# Nanobody mutations against a DUF6883 protein

The target is a DUF6883 domain-containing protein from Cyanobacteriota.

Target sequence: MKIPEDAIIPDPKLTQYLLILKQRNDKSKYLAQGGFYLENWQDLKTAIQNFIKENEAKEDITDEYGTYYKVIGELEGVNYCKLLVVTIWLKRAIDSQFYFVTLKPYRE

Starting nanobody, numbered sequentially along the chain: QVQLVESGGGLVQVGGSLRLSCVVSGSDVDFDNIGWYRQAPGKRREMVADIIADDLIRYAGSVKGRFTISRDNAKKTSYLQMNNVKPEDTGVYYCRLLDDNTYWGQGTQVTVSS

The two are predicted to dock like this:
């Protein structure tokens, strides 16, 4: 199955989390290898939306808040570099809406 | 190479307190998504508490107000403070890390006695 196209990627996940340099658990340096920066955060949103259209989701764990799904594949950078990533999504129990949780480098 | 090691389990009296620790080791570990699950005999593993992404803490309804999850990012350690424990809290407590893969520890036994 695939993550639905109407899945929610909240803007703060991009502008206040993924693309912000952090001392620990930083994602911004990896995303920069694909040409993603805070200045073009909307390009990252588009890239994630395309990524879930092209890759299958795998159900992971279910809890009282919902079901987690993982999508593993190549995220295409604005510089055409391919970044191997896992994106994690929560299908919320309350309304069955899919929400973006996080993105991480995927190590084979 | 990612390893999760729980500690702090044991015997505790009803109404008592216990603090569990989970130390995560491994290179390039993303510690943003760490949580605690438990499994009683004959039951499925259930979520107890977790921190998802950098900013959201969730609790199972059965432990809310009694248990507190926290973490020390520098030590890559998560803590579960268990207060006012009840017999239904008995089980094996596992920490879980959501990184590139889902990683589980081997568990630590908590037994609540009356």
């Amino acid at each position: 199955m695939k993550i639905p196209e109407d899945a929610i990627i909240p803007d703060p996940k991009l502008t206040q989390y993924l693309l912000i340099l952090k001392q620990r658990n930083d994602k911004s340096k990896y995303l920069a290898q694909g040409g993603f920066y805070l200045e073009n955060w909307q390009d990252l949103k588009t890239a994630i939306q395309n990524f879930i259209k092209e890759n299958e989701a795998k159900e992971d764990i279910t809890d009282e808040y919902g079901t987690y799904y993982k999508v593993i594949g190549e995220l295409e950078g604005v510089n055409y570099c391919k970044l191997l990533v896992v994106t994690i999504w929560l299908k919320r129990a309350i309304d069955s809406q899919f929400y973006f949780v996080t993105l991480k480098p995927y190590r084979e | 190479q990612v390893q999760l090691v729980e500690s702090g389990g044991g015997l505790v009296q009803v109404g008592g307190s216990l603090r569990l620790s989970c130390v995560v080791s491994g290179s390039d570990v993303d510690f943003d998504n760490i949580g605690w699950y438990r499994q009683a005999p004959g039951k499925r593993r259930e979520m107890v508490a977790d921190i998802i992404a950098d900013d959201l803490i969730r609790y199972a309804g059965s432990v809310k107000g009694r248990f507190t999850i926290s973490r020390d990012n520098a030590k890559k350690t998560s803590y579960l403070q268990m207060n006012n424990v009840k017999p239904e809290d008995t089980g094996v407590y596992y920490c879980r890390l959501l990184d590139d893969n889902t990683y589980w520890g081997q568990g630590t036994q908590v037994t609540v006695s009356s």

All structures and binding changes here are computer predictions, not laboratory measurements.

## CDR2 and neighbouring CDR1

Does A53N increase predicted binding, decrease it or leave it unchanged?

It increases it, and this variant becomes the current lead. In CDR2, A53 only grazes the target. Asparagine rests against target Y17 and hydrogen-bonds to it and to the backbone of target V101, so a longer, polar side chain seems to reach partners that alanine cannot.

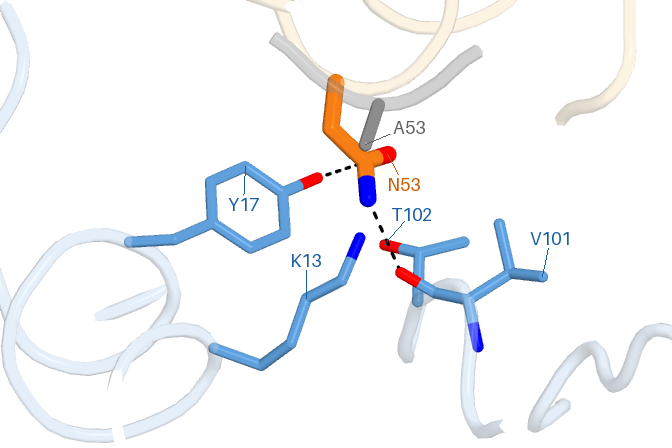
A53N beside target K13, Y17, V101 and T102, with the old side chain gray, the new one orange and target residues blue. The close-ups each come from a single predicted structure, whose polar contacts are dashed; the discussion ignores those that don't recur across predictions.

Is R58K predicted to strengthen or weaken binding?

To weaken it greatly. R58 in CDR2 forms a salt bridge with target D63, lies against Y65 and hydrogen-bonds to Y68. Lysine keeps the charge with a shorter reach, yet no reliable complex emerges, so there are no new contacts to explain the loss.

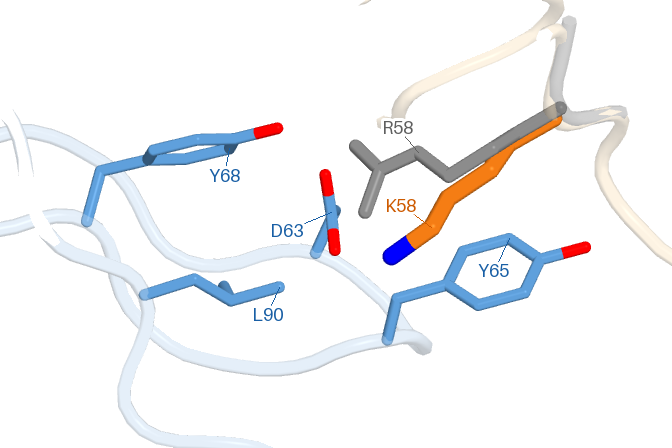
R58K, overlaid on the earlier pose, with target D63, Y65 and Y68.

Briefly, what does D28G/D54E/R58K do to predicted binding?

It impairs it severely. In the current lead, the backbone of D28 in CDR1 hydrogen-bonds to target R107, and D54 in CDR2 pairs with target K22. The variant's placement is uncertain, and since R58K alone has the same effect, the other two mutations cannot be judged.

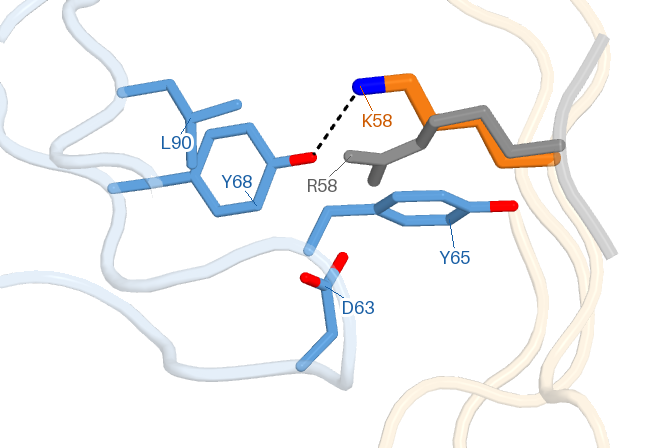
R58K with target D63, Y65 and Y68.

How does F31V/D50S look for binding?

Very poor; predicted binding deteriorates sharply. F31 in CDR1 bonds through its backbone to target N25, while D50 in CDR2 sits near the like charge of target D63. Serine might be expected to ease that repulsion, but the pair yields no dependable structure, and either mutation could be responsible.

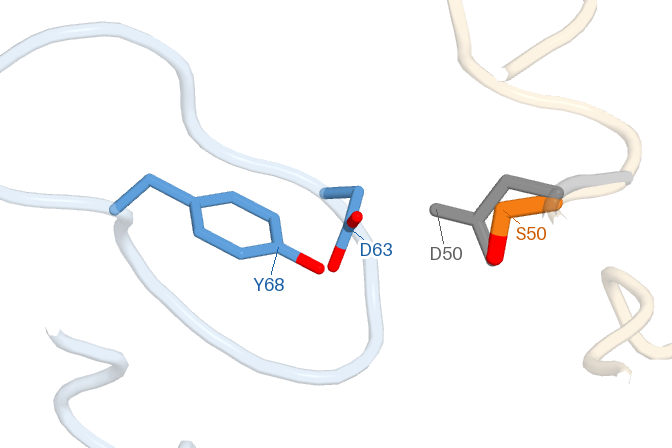
D50S, overlaid on the earlier pose, with target D63 and Y68.

## CDR3 and the loops beside it

Would you keep R96P/Y103T or drop it?

Drop it; modelled binding suffers badly. In CDR3, R96 leans on target I61, and Y103 has no lasting target contact. The variant finds no settled position. Proline removes a backbone hydrogen-bond donor and may distort the base of the loop, though its effect is not isolated.

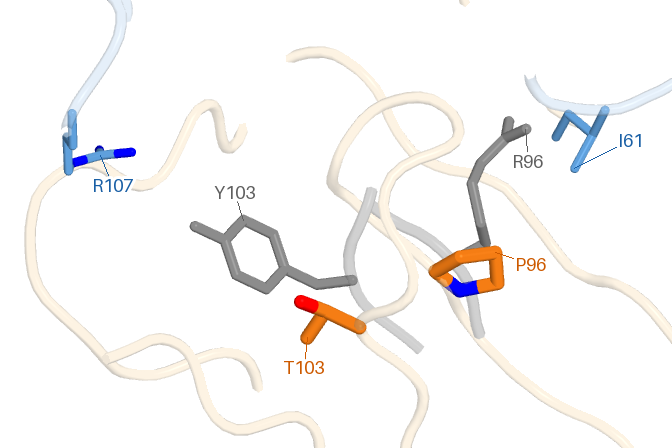
R96P and Y103T, overlaid on the earlier pose, with target I61 and R107.

Does D28N/V29S/D100L enhance predicted binding?

No, it reduces it greatly. D100 in CDR3 holds target R107 by a salt bridge and a hydrogen bond; uncharged leucine loses both and lies against target V86 and Y106. In CDR1, N28 also loses its bond to R107, and S29 gives up faint contacts. Losing that hold plausibly contributes, although other CDR1 salt bridges rearrange too.

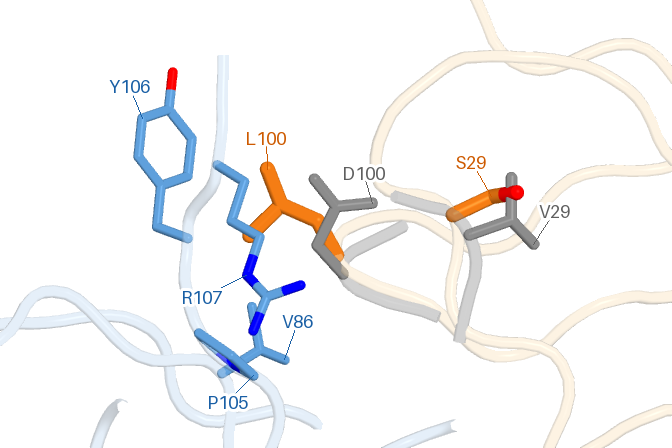
D100L and V29S with target V86, Y106 and R107.

Is predicted binding increased, decreased or unchanged by R96I/L98V/Y103S?

Greatly decreased, with no trustworthy complex. All three mutations lie in CDR3, where L98 nestles against target Y68 and I88 and bonds through its backbone to K104. Valine may be too short for that patch, but the changes at 96 and 103 cloud the inference.

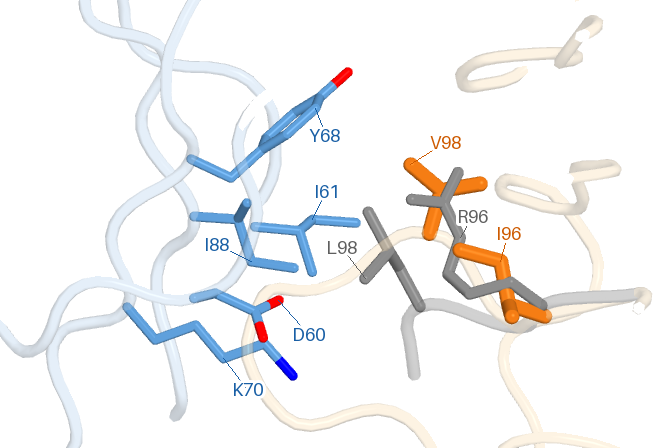
L98V and R96I, overlaid on the earlier pose, with target I61, Y68 and I88.

Should D32T/Y59K/L98Y strengthen or weaken binding?

It is predicted to weaken it drastically, leaving the binder's position unresolved. D32 in CDR1 pairs with target K22 and K27 and hydrogen-bonds to Y17 and N25; threonine cannot supply its charge. Binder Y59, whose backbone bonds to target Y65, changes too, and a bulky ring replaces L98. Any of these could matter.

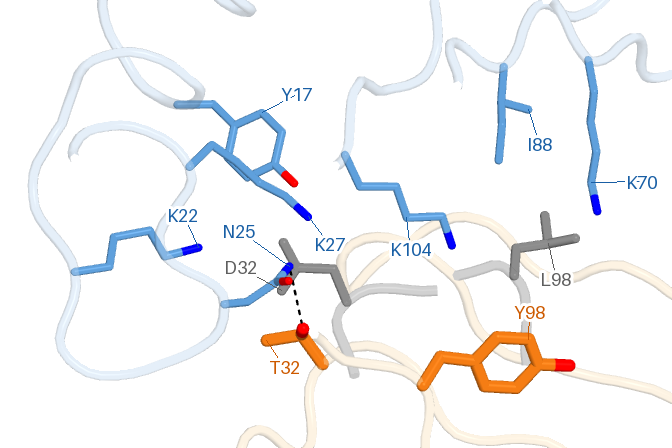
D32T and L98Y with target Y17, K22, N25, K27 and I88.

In short, what is the predicted effect of N101D?

It impairs binding heavily. N101 in CDR3 only brushes target K70, Y106 and R107. An acid looks suited to those basic neighbours, but no credible complex forms, and the contacts do not explain why.

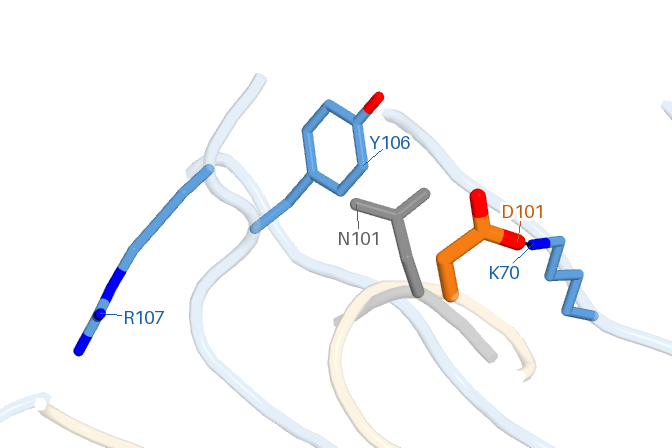
N101D with target K70, Y106 and R107.

What is the outlook for L56E/L98M?

Promising: predicted binding improves, and this becomes the current lead. In CDR2, L56 has no steady partner, whereas glutamate comes lightly against target K13. M98 preserves leucine's contacts with target Y68, I88 and K104, and binder D54 now touches target Y17. Charge matching or methionine's flexibility may help, but neither is tested alone.

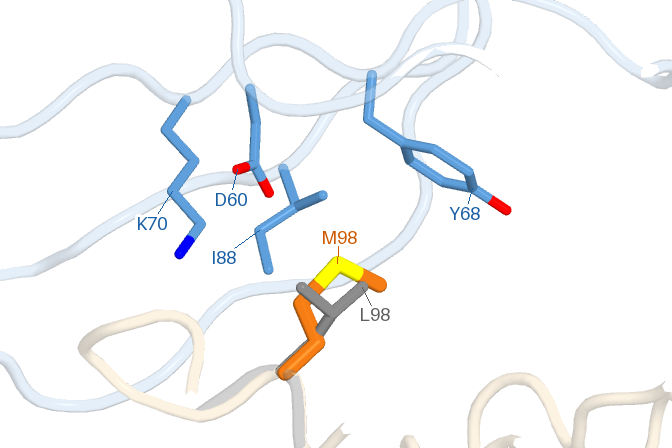
L98M with target D60, Y68, K70 and I88.

## Position 33 in CDR1, with CDR2 and CDR3

Is N33F/E56I one to keep or to drop?

One to drop; predicted binding falls steeply. N33 in CDR1 hydrogen-bonds to target K104, which phenylalanine's side chain cannot do, and isoleucine removes the acid near target K13. Without a reliable structure, their contributions remain unclear.

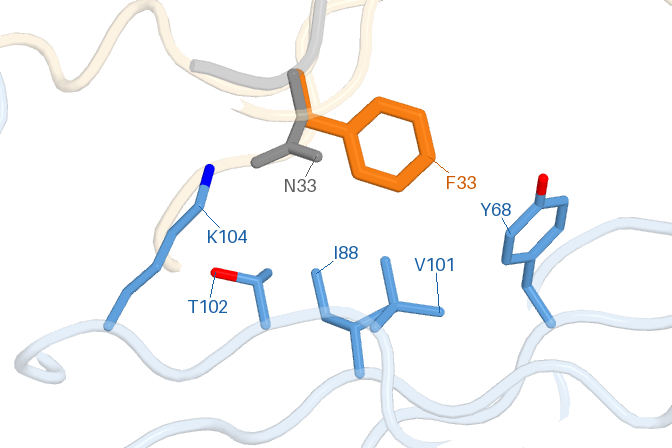
N33F with target Y68, I88, V101 and K104.

Does N33F alone enhance binding?

No, predicted binding is much reduced. The ring settles against target Y68, I88 and V101, a chemically suitable hydrophobic patch, but the hydrogen bond to K104 goes. Binder D32 also loses its salt bridge with target K22, while D99 gains one with K104. In this setting the new packing apparently fails to offset the losses.

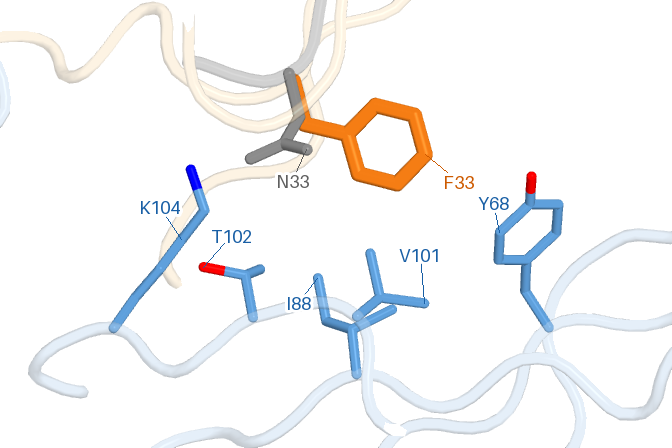
N33F with target Y68, I88, V101 and K104.

Does R96K/D99S/N101D raise, lower or preserve predicted binding?

It lowers it greatly. At these CDR3 positions, K96 skims target I61 as arginine does, and S99 keeps only some of aspartate's light contacts. D101 gains a salt bridge with target K70, but binder T102 loses its hydrogen bond to that lysine. A new charge pair is evidently no guarantee of a better interface.

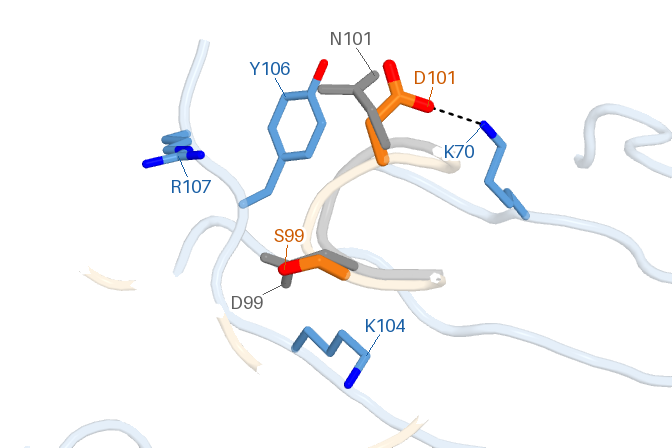
D99S and N101D with target K70, K104, Y106 and R107.

Is N53A/N101D expected to strengthen or weaken binding?

To weaken it. Alanine still touches target Y17 but gives up the hydrogen bonds to Y17 and the V101 backbone, consistent with the earlier gain from A53N. D101 merely grazes target K70, and binder N33 loses its bond to K104, so the reversal may not be the only cause.

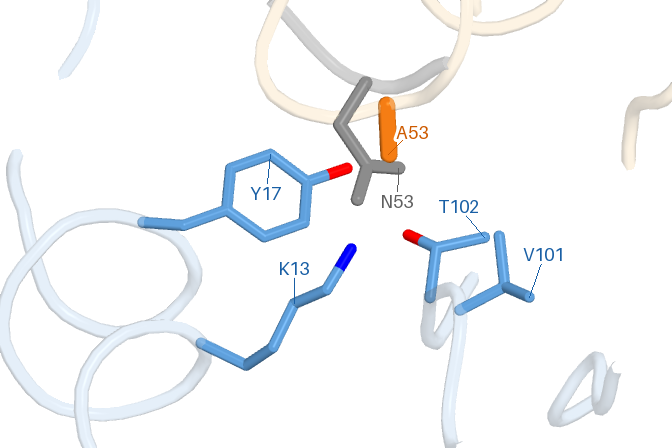
N53A with target K13, Y17, V101 and T102.

Briefly, how does N33F/R58K/N101D affect predicted binding?

It improves it greatly and becomes the current lead. F33 trades the K104 hydrogen bond for packing against target Y68, I88 and V101. K58 retains the links to target D63, Y65 and Y68, and D101 makes a backbone hydrogen bond with target K70. The backbones of binder D30 and D32 now bond to K104, and binder I52 meets V101, though some hydrogen bonds from D32 and N53 disappear.

Each mutation is strongly unfavorable alone, although R58K and N101D were tested singly on an earlier lead. The gain therefore seems to depend on the combination, perhaps because the new backbone bonds replace what N33 provided.

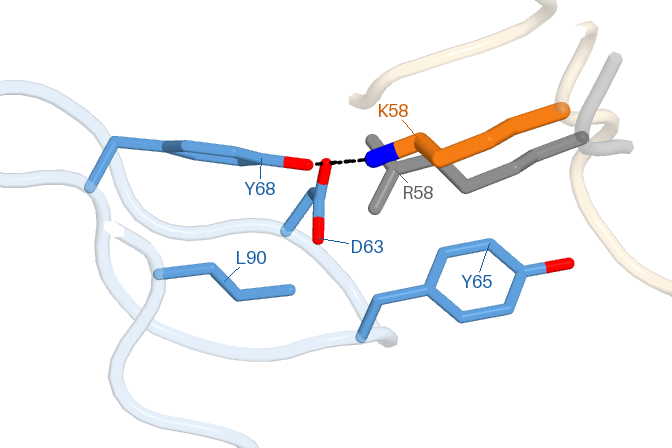
R58K with target D63, Y65 and Y68.

## Around target Y17 and D63

How does binding look with D32A/N53S/D100K?

Poor; it deteriorates sharply in the prediction. A32 keeps the backbone bond to target K104 but loses the K22 and K27 salt bridges and the Y17 hydrogen bond. S53 still touches Y17, and K100 adds hydrogen bonds with target K70 and R107. Binder K58 also parts from D63. The lost charge pairs are a likely, though unisolated, cause.

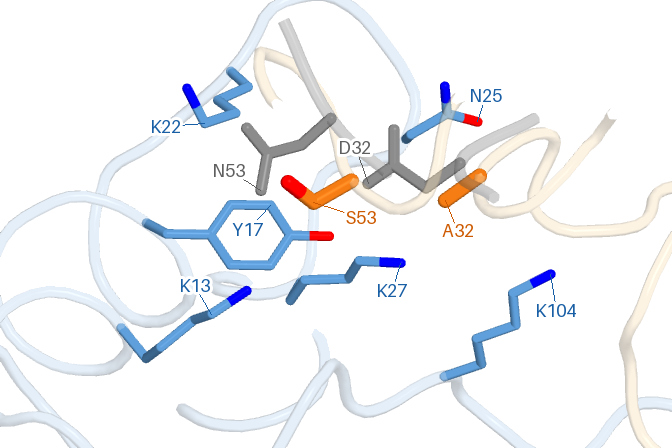
D32A and N53S with target Y17, K22, K27 and K104.

Would you carry I52L/N53D forward?

No; modelled binding suffers greatly. In CDR2, I52 rests on target V101, while leucine only brushes Y68. D53 adds hydrogen bonds to target Y17 and T102, and new salt bridges appear elsewhere, but binder D30 loosens from K104 and D32 loses its Y17 bond. The added polar contacts seem not to repay this disruption.

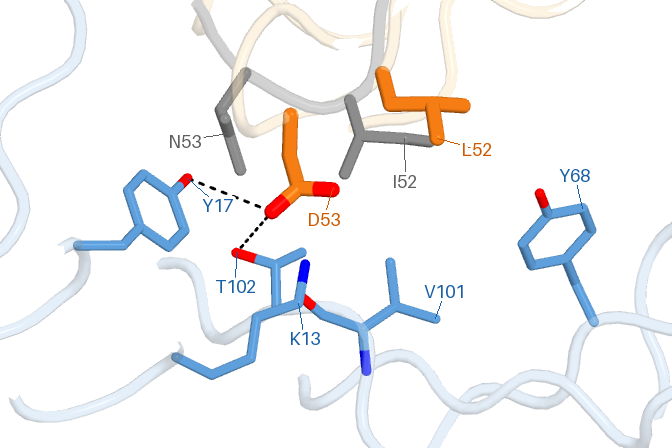
N53D and I52L with target Y17, Y68, V101 and T102.

Is binding predicted to be enhanced by I52L/K58F?

No, it is sharply reduced, and the complex cannot be placed reliably. Leucine again replaces the isoleucine that meets target V101. Phenylalanine might suit target Y65 and Y68, but it cannot reproduce lysine's salt bridge with D63 or hydrogen bond to Y68.

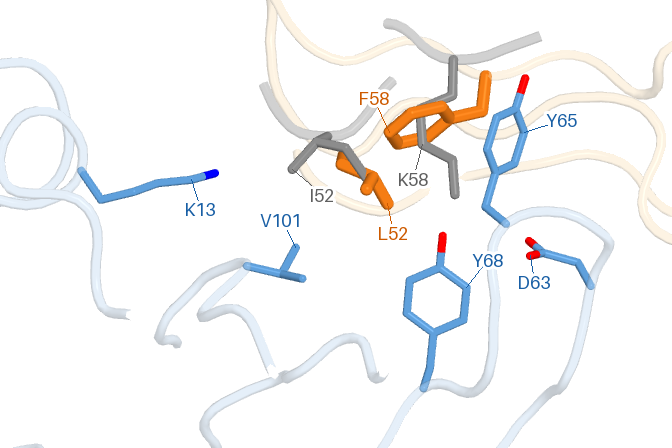
K58F and I52L with target D63, Y65, Y68 and V101.

Does predicted binding increase, decrease or stay unchanged with K58A?

It decreases greatly, with no convincing complex. Alanine has neither the charge to pair with target D63 nor the length to reach the two tyrosines. This single mutation suggests that the interface depends on a long, basic side chain here.

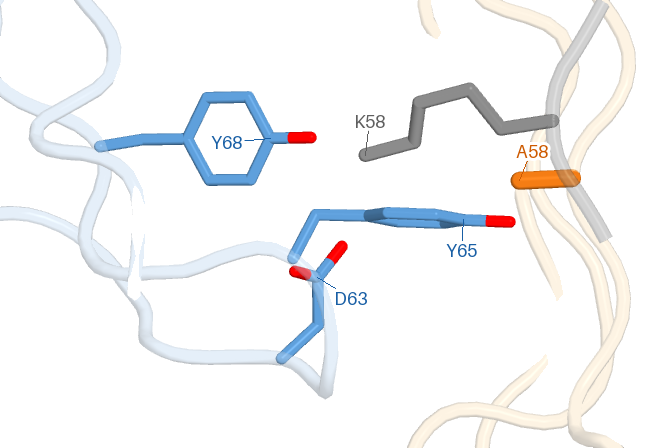
K58A with target D63, Y65 and Y68.

## The interface as a whole

The best design carries N33F/A53N/L56E/R58K/L98M/N101D. It is predicted to bind far better than the starting nanobody, with a confidently modelled interface.

Final sequence: QVQLVESGGGLVQVGGSLRLSCVVSGSDVDFDFIGWYRQAPGKRREMVADIINDDEIKYAGSVKGRFTISRDNAKKTSYLQMNNVKPEDTGVYYCRLMDDDTYWGQGTQVTVSS

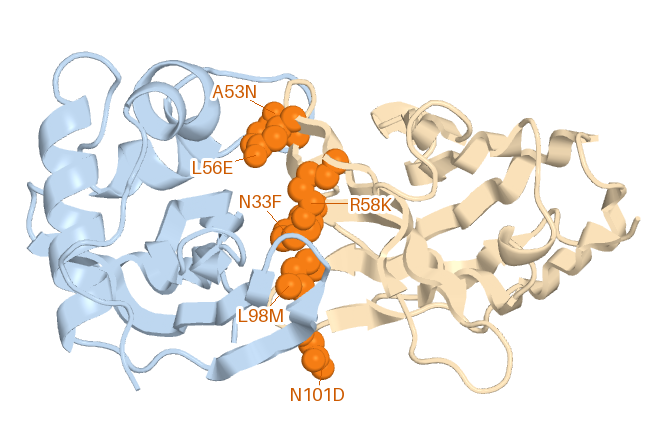
The final complex, with the target pale blue, the binder pale orange and side chains that differ from the start as orange spheres.

What does this target want from a binder?

The predictions favor acids facing its lysines: binder D30 and D32 toward target K22, K27 and K104, D99 toward K104, and E56 toward K13. They favor a long, basic residue at binder position 58 for target D63, Y65 and Y68, and asparagine over alanine at 53, beside target Y17. Hydrophobic binder residues F33, I52 and M98 cover the target's Y68, I88 and V101 patch, while framework Y37 and W104 rest on target I61.

The predictions argue against removing the charge at 32 or 58, and against replacing I52, D100 or R96, though only position 58 among these is tested alone. They favor F33, K58 and D101 as a set, so avoid introducing those singly or assuming that an extra contact means a better design.